# Shaping a minibinder for a Phenylobacterium DUF4142 protein

The binder covers a mostly helical surface on a DUF4142 domain-containing protein from Phenylobacterium sp. Leucine, valine and methionine side chains form a nonpolar patch there, bordered by arginines, a lysine and a glutamate. The 71-residue binder faces it with its third and fourth helices and the adjoining loops.

Target sequence, possibly one domain of the protein: MKKLSIAALLSVLVVTNSAVAQQLQPLPTTREDNYATAQRFANCSAWFGLMEVVATRTGMPETVTLAQGRARGWKVAGLLFMVEGMAPSRATEATATFDNLVEVRLMELKARYEQDAAFITESLPMEFARECEPLVPMQEKLIELMRRGPTEPQE

Starting binder: MDDEEVDEAFRRIKERHGFDDELIDKARAFFRSVRLDDLDLIEEIMLFIVEEGVSADVAFEIFRRRLKRRR

Predicted structure:
Amino acid sequence: MKKLSIAALLSVLVVTNSAVAQQLQPLPTTREDNYATAQRFANCSAWFGLMEVVATRTGMPETVTLAQGRARGWKVAGLLFMVEGMAPSRATEATATFDNLVEVRLMELKARYEQDAAFITESLPMEFARECEPLVPMQEKLIELMRRGPTEPQE
Amino acid sequence: MDDEEVDEAFRRIKERHGFDDELIDKARAFFRSVRLDDLDLIEEIMLFIVEEGVSADVAFEIFRRRLKRRR
Repeated sequence: MKKLSIAALLSVLVVTNSAVAQQLQPLPTTREDNYATAQRFANCSAWFGLMEVVATRTGMPETVTLAQGRARGWKVAGLLFMVEGMAPSRATEATATFDNLVEVRLMELKARYEQDAAFITESLPMEFARECEPLVPMQEKLIELMRRGPTEPQE
Repeated sequence: MDDEEVDEAFRRIKERHGFDDELIDKARAFFRSVRLDDLDLIEEIMLFIVEEGVSADVAFEIFRRRLKRRR
């Protein structure tokens, strides 16, 4: 029975709640940039999909729940970009396309984990930080907007 | 989709997740207003609303604005 580093898994889950990322990336303005941004969000959702798999296999139900919630937050925020990123002729395919991007990335991550369990302890925290931490301010701003609403008095 | 098909789809979504009628009504109105046949999008937004405790009106309005900008 292989033991996973709980510290590595928890450090990724905790870091995504912190204000580690200090700069706000500009919002994409073109269809192509919206699609590319959505793909980056899908990759981050897939990382939490992997964390859900690992937490399930190691019997960590609270971590499974947290990973699932994080994956959905990245997916819903990413869908804001995907709906603008789809070609007009493919407008009804935004969710399916996003899900496919998540699934492809998740399969790649699972394959790496299956080939080398040390991937979780040696590579995951740094790769996740490189891919996803630059997006955290944007993701958090989108979620905050949904909590507060778009309307603000201007005085 | 015609009105009967839409109503049946949202009945299935309610049964699958146990959403309350107020959320179902808002989601159905949103779906009809954007005229986009992507029920999976709607279902994902509804799950997010419940899980995060955010306003359904705000979440759907944000998505409505993004969908209109795509035109």

All structures and outcomes here are model predictions, untested by experiment. Each trial makes substitutions in the incumbent, the best design so far, and is compared with it.

## The charged borders and helix 4

What does E44->T + R70->G do to the starting binder? Predicted affinity increases, and this design becomes the incumbent. On helix 3, E44 forms salt bridges with target R72 and K75, whereas T44 packs against target K75 and L79. Position 70, in the binder's tail, only grazes the target either way. Nonpolar contact may compensate for the lost charge pairs, but neither substitution can be credited alone.

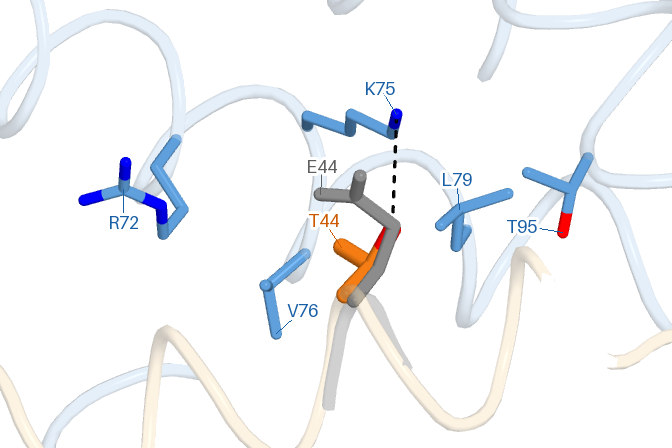
E44->T is shown with target R72, K75, V76, L79 and T95; in close-ups, old side chains are gray, new ones orange and target residues blue. Here and below, any dashes link polar atoms that lie close in one sampled model; some don't hold up in repeat predictions, and the text doesn't count them.

How does R69->L, also in the tail, fare? Predicted affinity decreases, so the incumbent stays. The arginine lies against target E84 and forms a salt bridge with it, while leucine finds no lasting contact. A long, positively charged side chain seems better suited to this polar border.

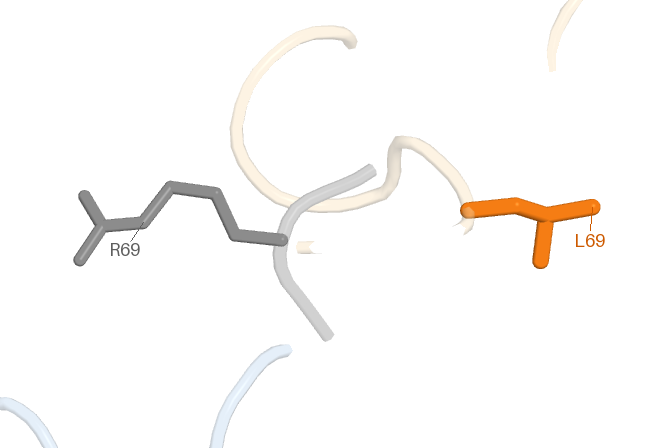
R69->L is shown with the old binder laid onto the new pose, and no target residue is near enough to draw.

What follows from F63->I + R65->I on helix 4? Predicted affinity decreases sharply. F63 spans target V76, L79, L80 and M146, but the smaller isoleucine reaches only L80. I65 also loses the arginine's contact with target P150. An underfilled nonpolar patch is a plausible cause, though the two effects cannot be separated.

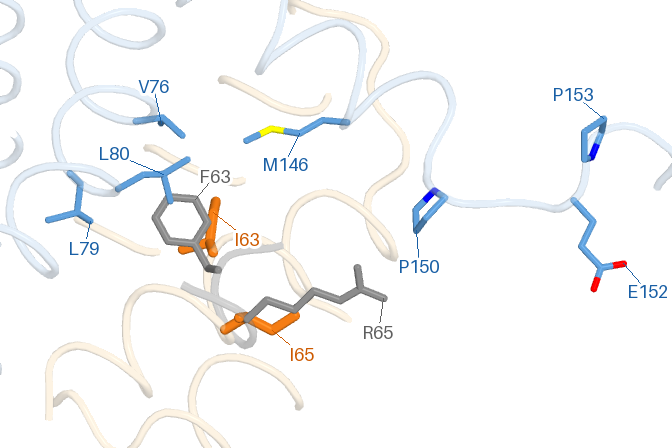
F63->I + R65->I is shown with target V76, L79, L80, M146 and P150.

What happens with R66->L + G70->N? The result is a large decrease in predicted affinity. From helix 4, R66 hydrogen-bonds to target N34 and the L80 backbone and pairs with target E84. Leucine offers only packing, against target L80 and V83. N70 meets target P88, and the binder shifts its pose. The missing polar bonds may be responsible, but this trial does not isolate them.

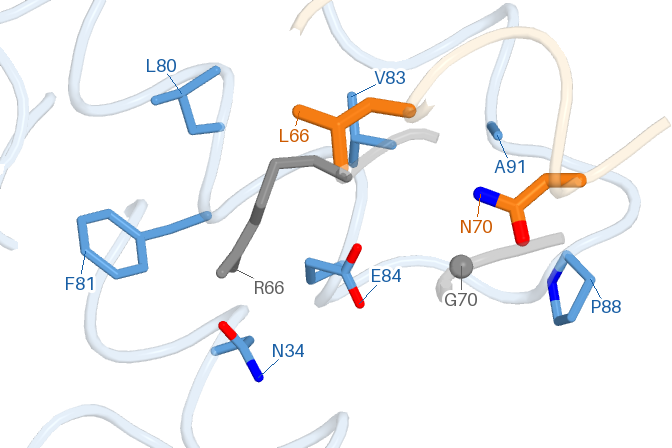
R66->L + G70->N is shown with target N34, L80, V83, E84 and P88.

## The flanking loops and helix 4

What is the effect of D38->T, in the loop before helix 3? Predicted affinity decreases steeply. The aspartate rests on target T92 and hydrogen-bonds to both the side chain and backbone of target T95. Threonine holds none of these contacts, which suggests that its hydroxyl cannot replace the carboxylate's reach and geometry.

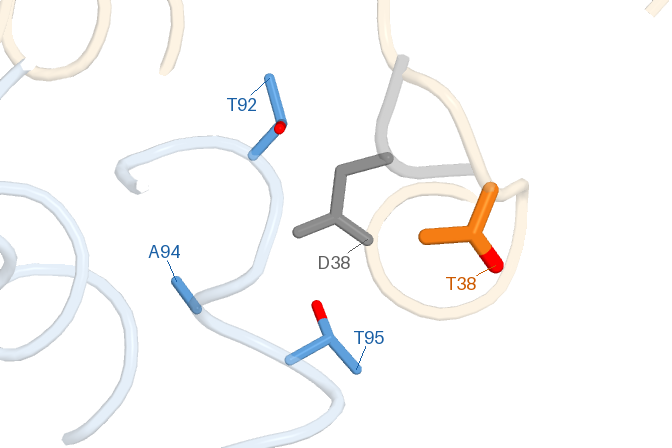
D38->T is shown with target T92, A94 and T95.

How does the design respond to L67->Y on helix 4? Predicted affinity increases, and the tyrosine is carried forward. Leucine touches only target V83, while the larger ring also reaches target A91, plausibly covering more nonpolar surface. The pose shifts too: binder F48 gains contact with target G73 and binder E52 with target I143, while binder D38 loses part of its hold. The benefit may therefore extend beyond the ring itself.

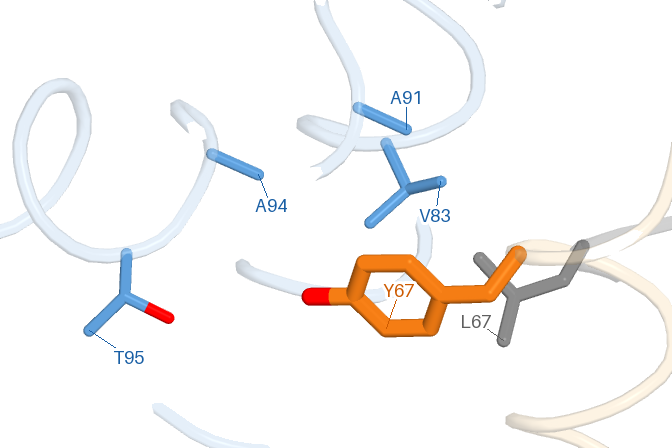
L67->Y is shown with target V83, A91, A94 and T95.

What comes of V58->F + R69->G? Predicted affinity decreases by a wide margin. On helix 4, F58 keeps valine's contacts with target M146, G149 and P150 and adds target R148. Glycine in the tail gives up the salt bridge to target E84. That loss echoes R69->L, but the bulkier ring could also contribute.

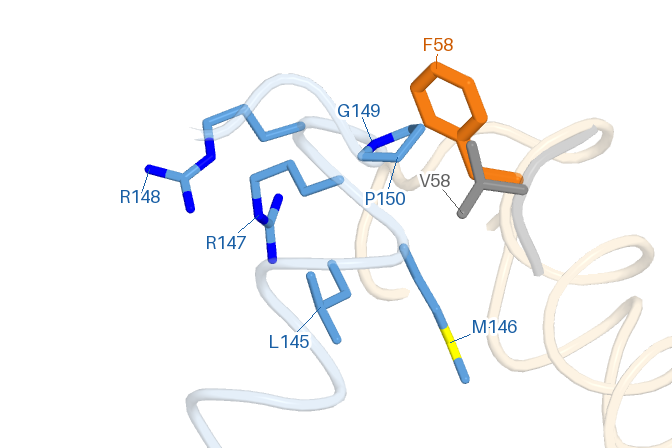
V58->F is shown with target M146, R148, G149 and P150.

## The surface from target R72 to E84

What does F48->M + A59->Q bring? A large decrease in predicted affinity, with no reliable pose for the complex. In the incumbent, F48 on helix 3 nestles among target G73, V76, I143 and M146, and A59 on helix 4 also touches M146. A flexible methionine may fill that hollow poorly, or glutamine may crowd it. Without a dependable structure, both ideas remain guesses.

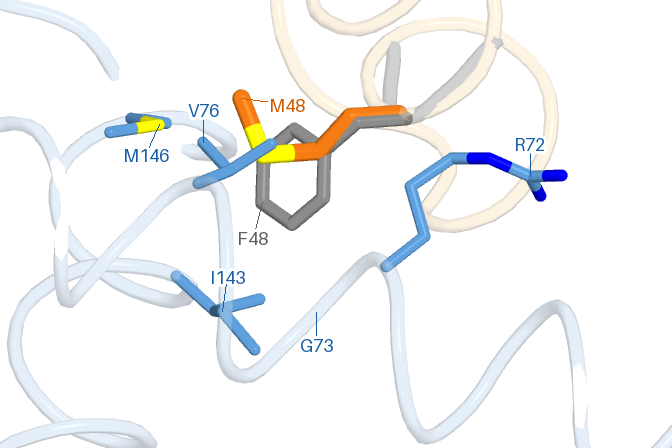
F48->M is shown with target R72, G73, V76, I143 and M146, the variant laid onto the earlier design's pose.

Where does L47->D on helix 3 lead? Predicted affinity decreases. Both side chains lie against target R72, and aspartate even adds a salt bridge. Elsewhere, binder D38 loses its hydrogen bond to target T95 and approaches the like-charged target D99. An exposed charge pair may not repay those changes, or the loss of leucine's nonpolar cover for the arginine.

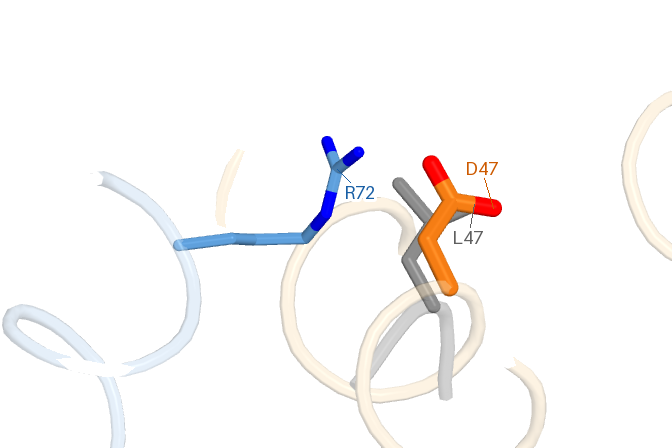
L47->D is shown with target R72.

What difference does F63->Y make on helix 4? Predicted affinity decreases greatly. Phenylalanine packs against target V76, L79 and L80. Tyrosine keeps the two leucines, touches target M146 and hydrogen-bonds to the V76 backbone, while binder Y67 loses contact with target A91. Accommodating a hydroxyl in this greasy patch probably costs more than the bond returns. Together with the isoleucine variant, this suggests a need for both size and nonpolar character.

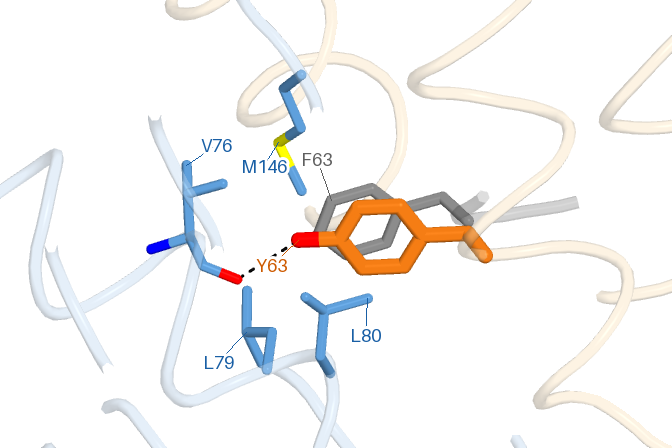
F63->Y is shown with target V76, L79, L80 and M146.

How does R69->F perform in the tail? Predicted affinity decreases. The salt bridge to target E84 disappears, and the ring settles on nothing in its place. Leucine, glycine and phenylalanine all lack steady contact here, so arginine's polar end appears to matter more than bulk.

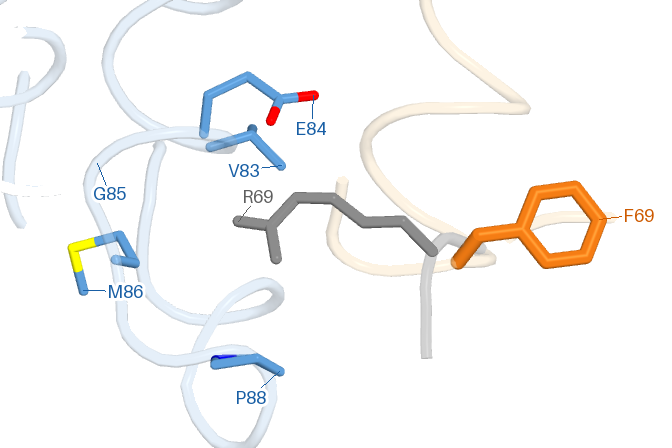
R69->F is shown with target V83, E84, G85, M86 and P88.

And F48->Q on helix 3? Predicted affinity decreases drastically, and the binder's placement becomes too uncertain to assign new contacts. This single substitution removes the ring that sits among target G73, V76, I143 and M146. A polar amide is presumably a poor filler for that hollow, which points to F48 as an anchor.

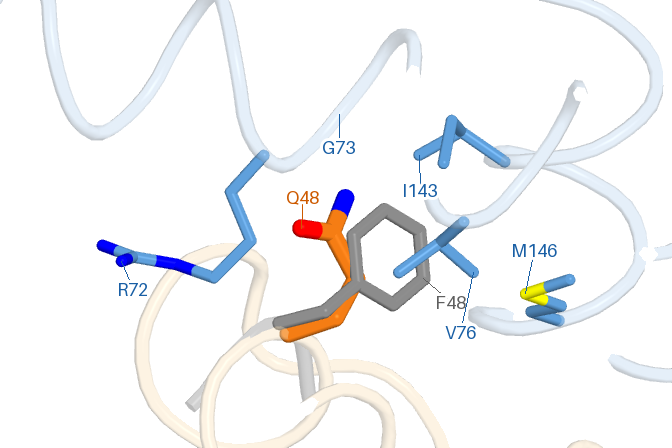
F48->Q is shown with target R72, G73, V76, I143 and M146.

## Around target M146 and T95

What results from D38->P + V58->M? There is a steep decrease in predicted affinity. Proline loses the loop's hydrogen bond and packing with target T95. On helix 4, methionine touches the same target residues as valine: M146, G149 and P150. The loop substitution is the likelier cause, given D38->T, but M58 is not tested alone.

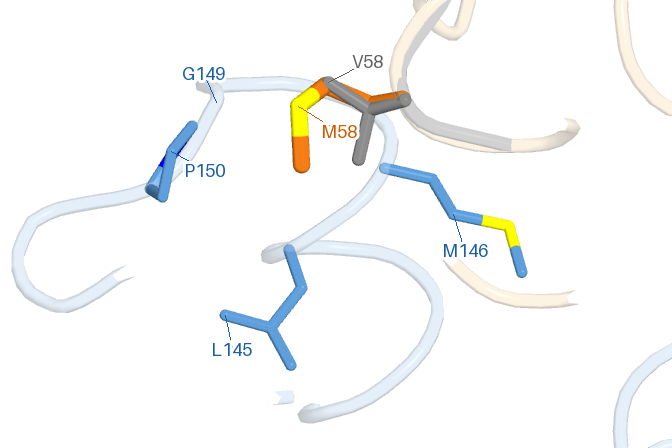
V58->M is shown with target L145, M146, G149 and P150.

What happens when helix 3 takes E52->M? Predicted affinity decreases. The backbone hydrogen bond with target R147 survives, but the salt bridge to that arginine and the packing against target I143 do not. This border seems to favor an acidic side chain.

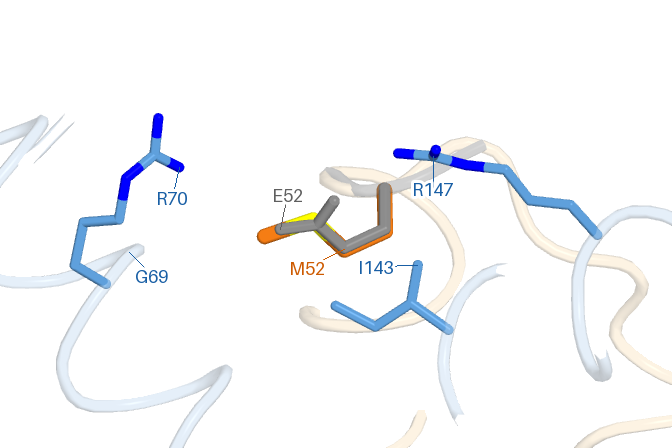
E52->M is shown with target G69, R70, I143 and R147.

How does I62->M on helix 4 turn out? Predicted affinity increases, giving a new incumbent. Both side chains pack against target L80 and M146, and methionine drops the contact with target L145. The contacts do not explain the gain, although an unbranched, flexible side chain might fit with less strain.

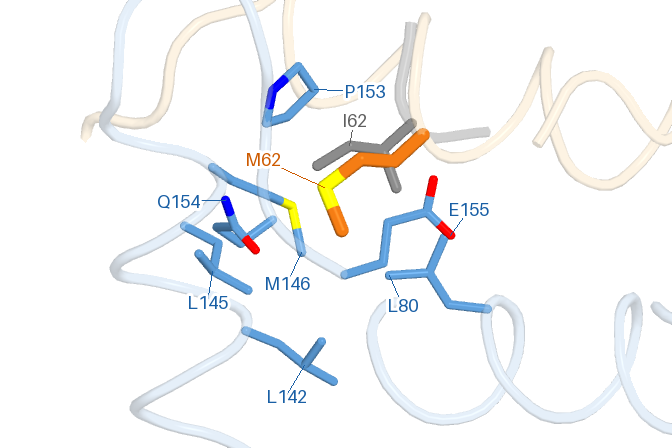
I62->M is shown with target L80, L142, L145 and M146.

What does L41->H do on helix 3? Predicted affinity decreases sharply. Leucine only brushes target L79 and T95, whereas histidine packs against both. Meanwhile binder R69 loses a hydrogen bond that it now makes to the target M86 backbone. A polar ring may sit poorly beside target L79, but the contacts alone do not account for so large a drop.

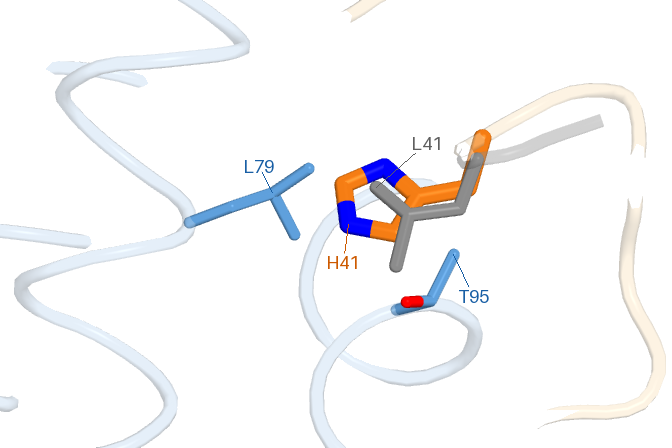
L41->H is shown with target L79 and T95.

## The nonpolar patch and its rim

What is the outcome of F48->L + M62->E? A large decrease in predicted affinity. L48 keeps target V76 and M146 but no longer reaches G73 or I143. E62 loses target M146 and sets a charge beside target L80, and the pose shifts. Either substitution could weaken the nonpolar center, and their shares are unknown.

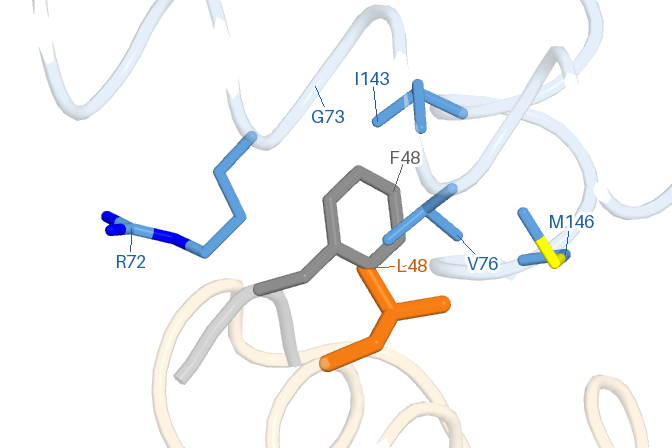
F48->L is shown with target R72, G73, V76, I143 and M146.

What about R66->L by itself? Predicted affinity decreases steeply. Leucine still packs against target L80 and V83 and touches E84, but it cannot form arginine's hydrogen bond to the L80 backbone or its salt bridge with E84. This substitution is thus enough for a large loss without G70->N, probably because packing cannot replace those polar bonds.

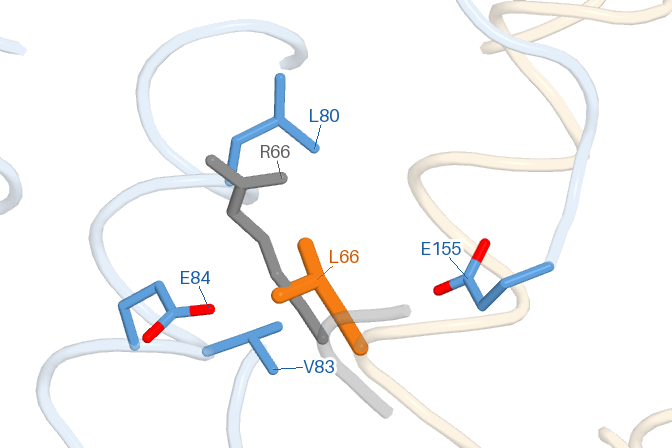
R66->L is shown with target L80, V83, E84 and E155.

## What the target wants

The best design carries E44->T + I62->M + L67->Y + R70->G. Its predicted affinity shows a large increase over the starting binder, and its interface is modelled with confidence.

Final binder: MDDEEVDEAFRRIKERHGFDDELIDKARAFFRSVRLDDLDLIETIMLFIVEEGVSADVAFEMFRRRYKRGR

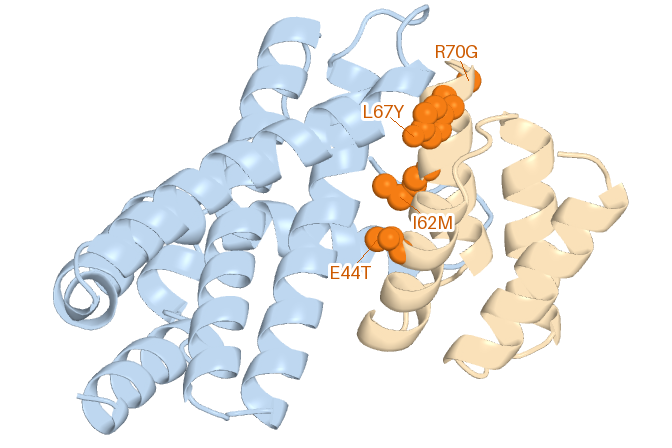
The final complex shows the target in pale blue and the binder in pale orange, with side chains that differ from the start as orange spheres.

The predictions favor a nonpolar center built on two binder phenylalanines: F48 among target G73, V76, I143 and M146, and F63 across target V76, L79 and L80. Beside them, they prefer methionine at binder position 62 and tyrosine at 67, where the ring spans target V83 and A91.

At the borders, they favor binder R66 facing target E84 and binder E52 facing target R147. Binder D38 and R69 also resist the replacements tried, although their contacts vary. In the final model, D38 has no firm target contact, and R69 meets target P88 and the M86 backbone, close to the like-charged R31. Binder T44 and G70 are supported only as a pair.

The predictions argue against smaller or more polar residues at binder positions 48 and 63, histidine or aspartate in place of binder L41 and L47 respectively, and nonpolar replacements for the charged residues at 52, 66 and 69. On this surface, an added salt bridge or hydrogen bond does not by itself raise predicted affinity.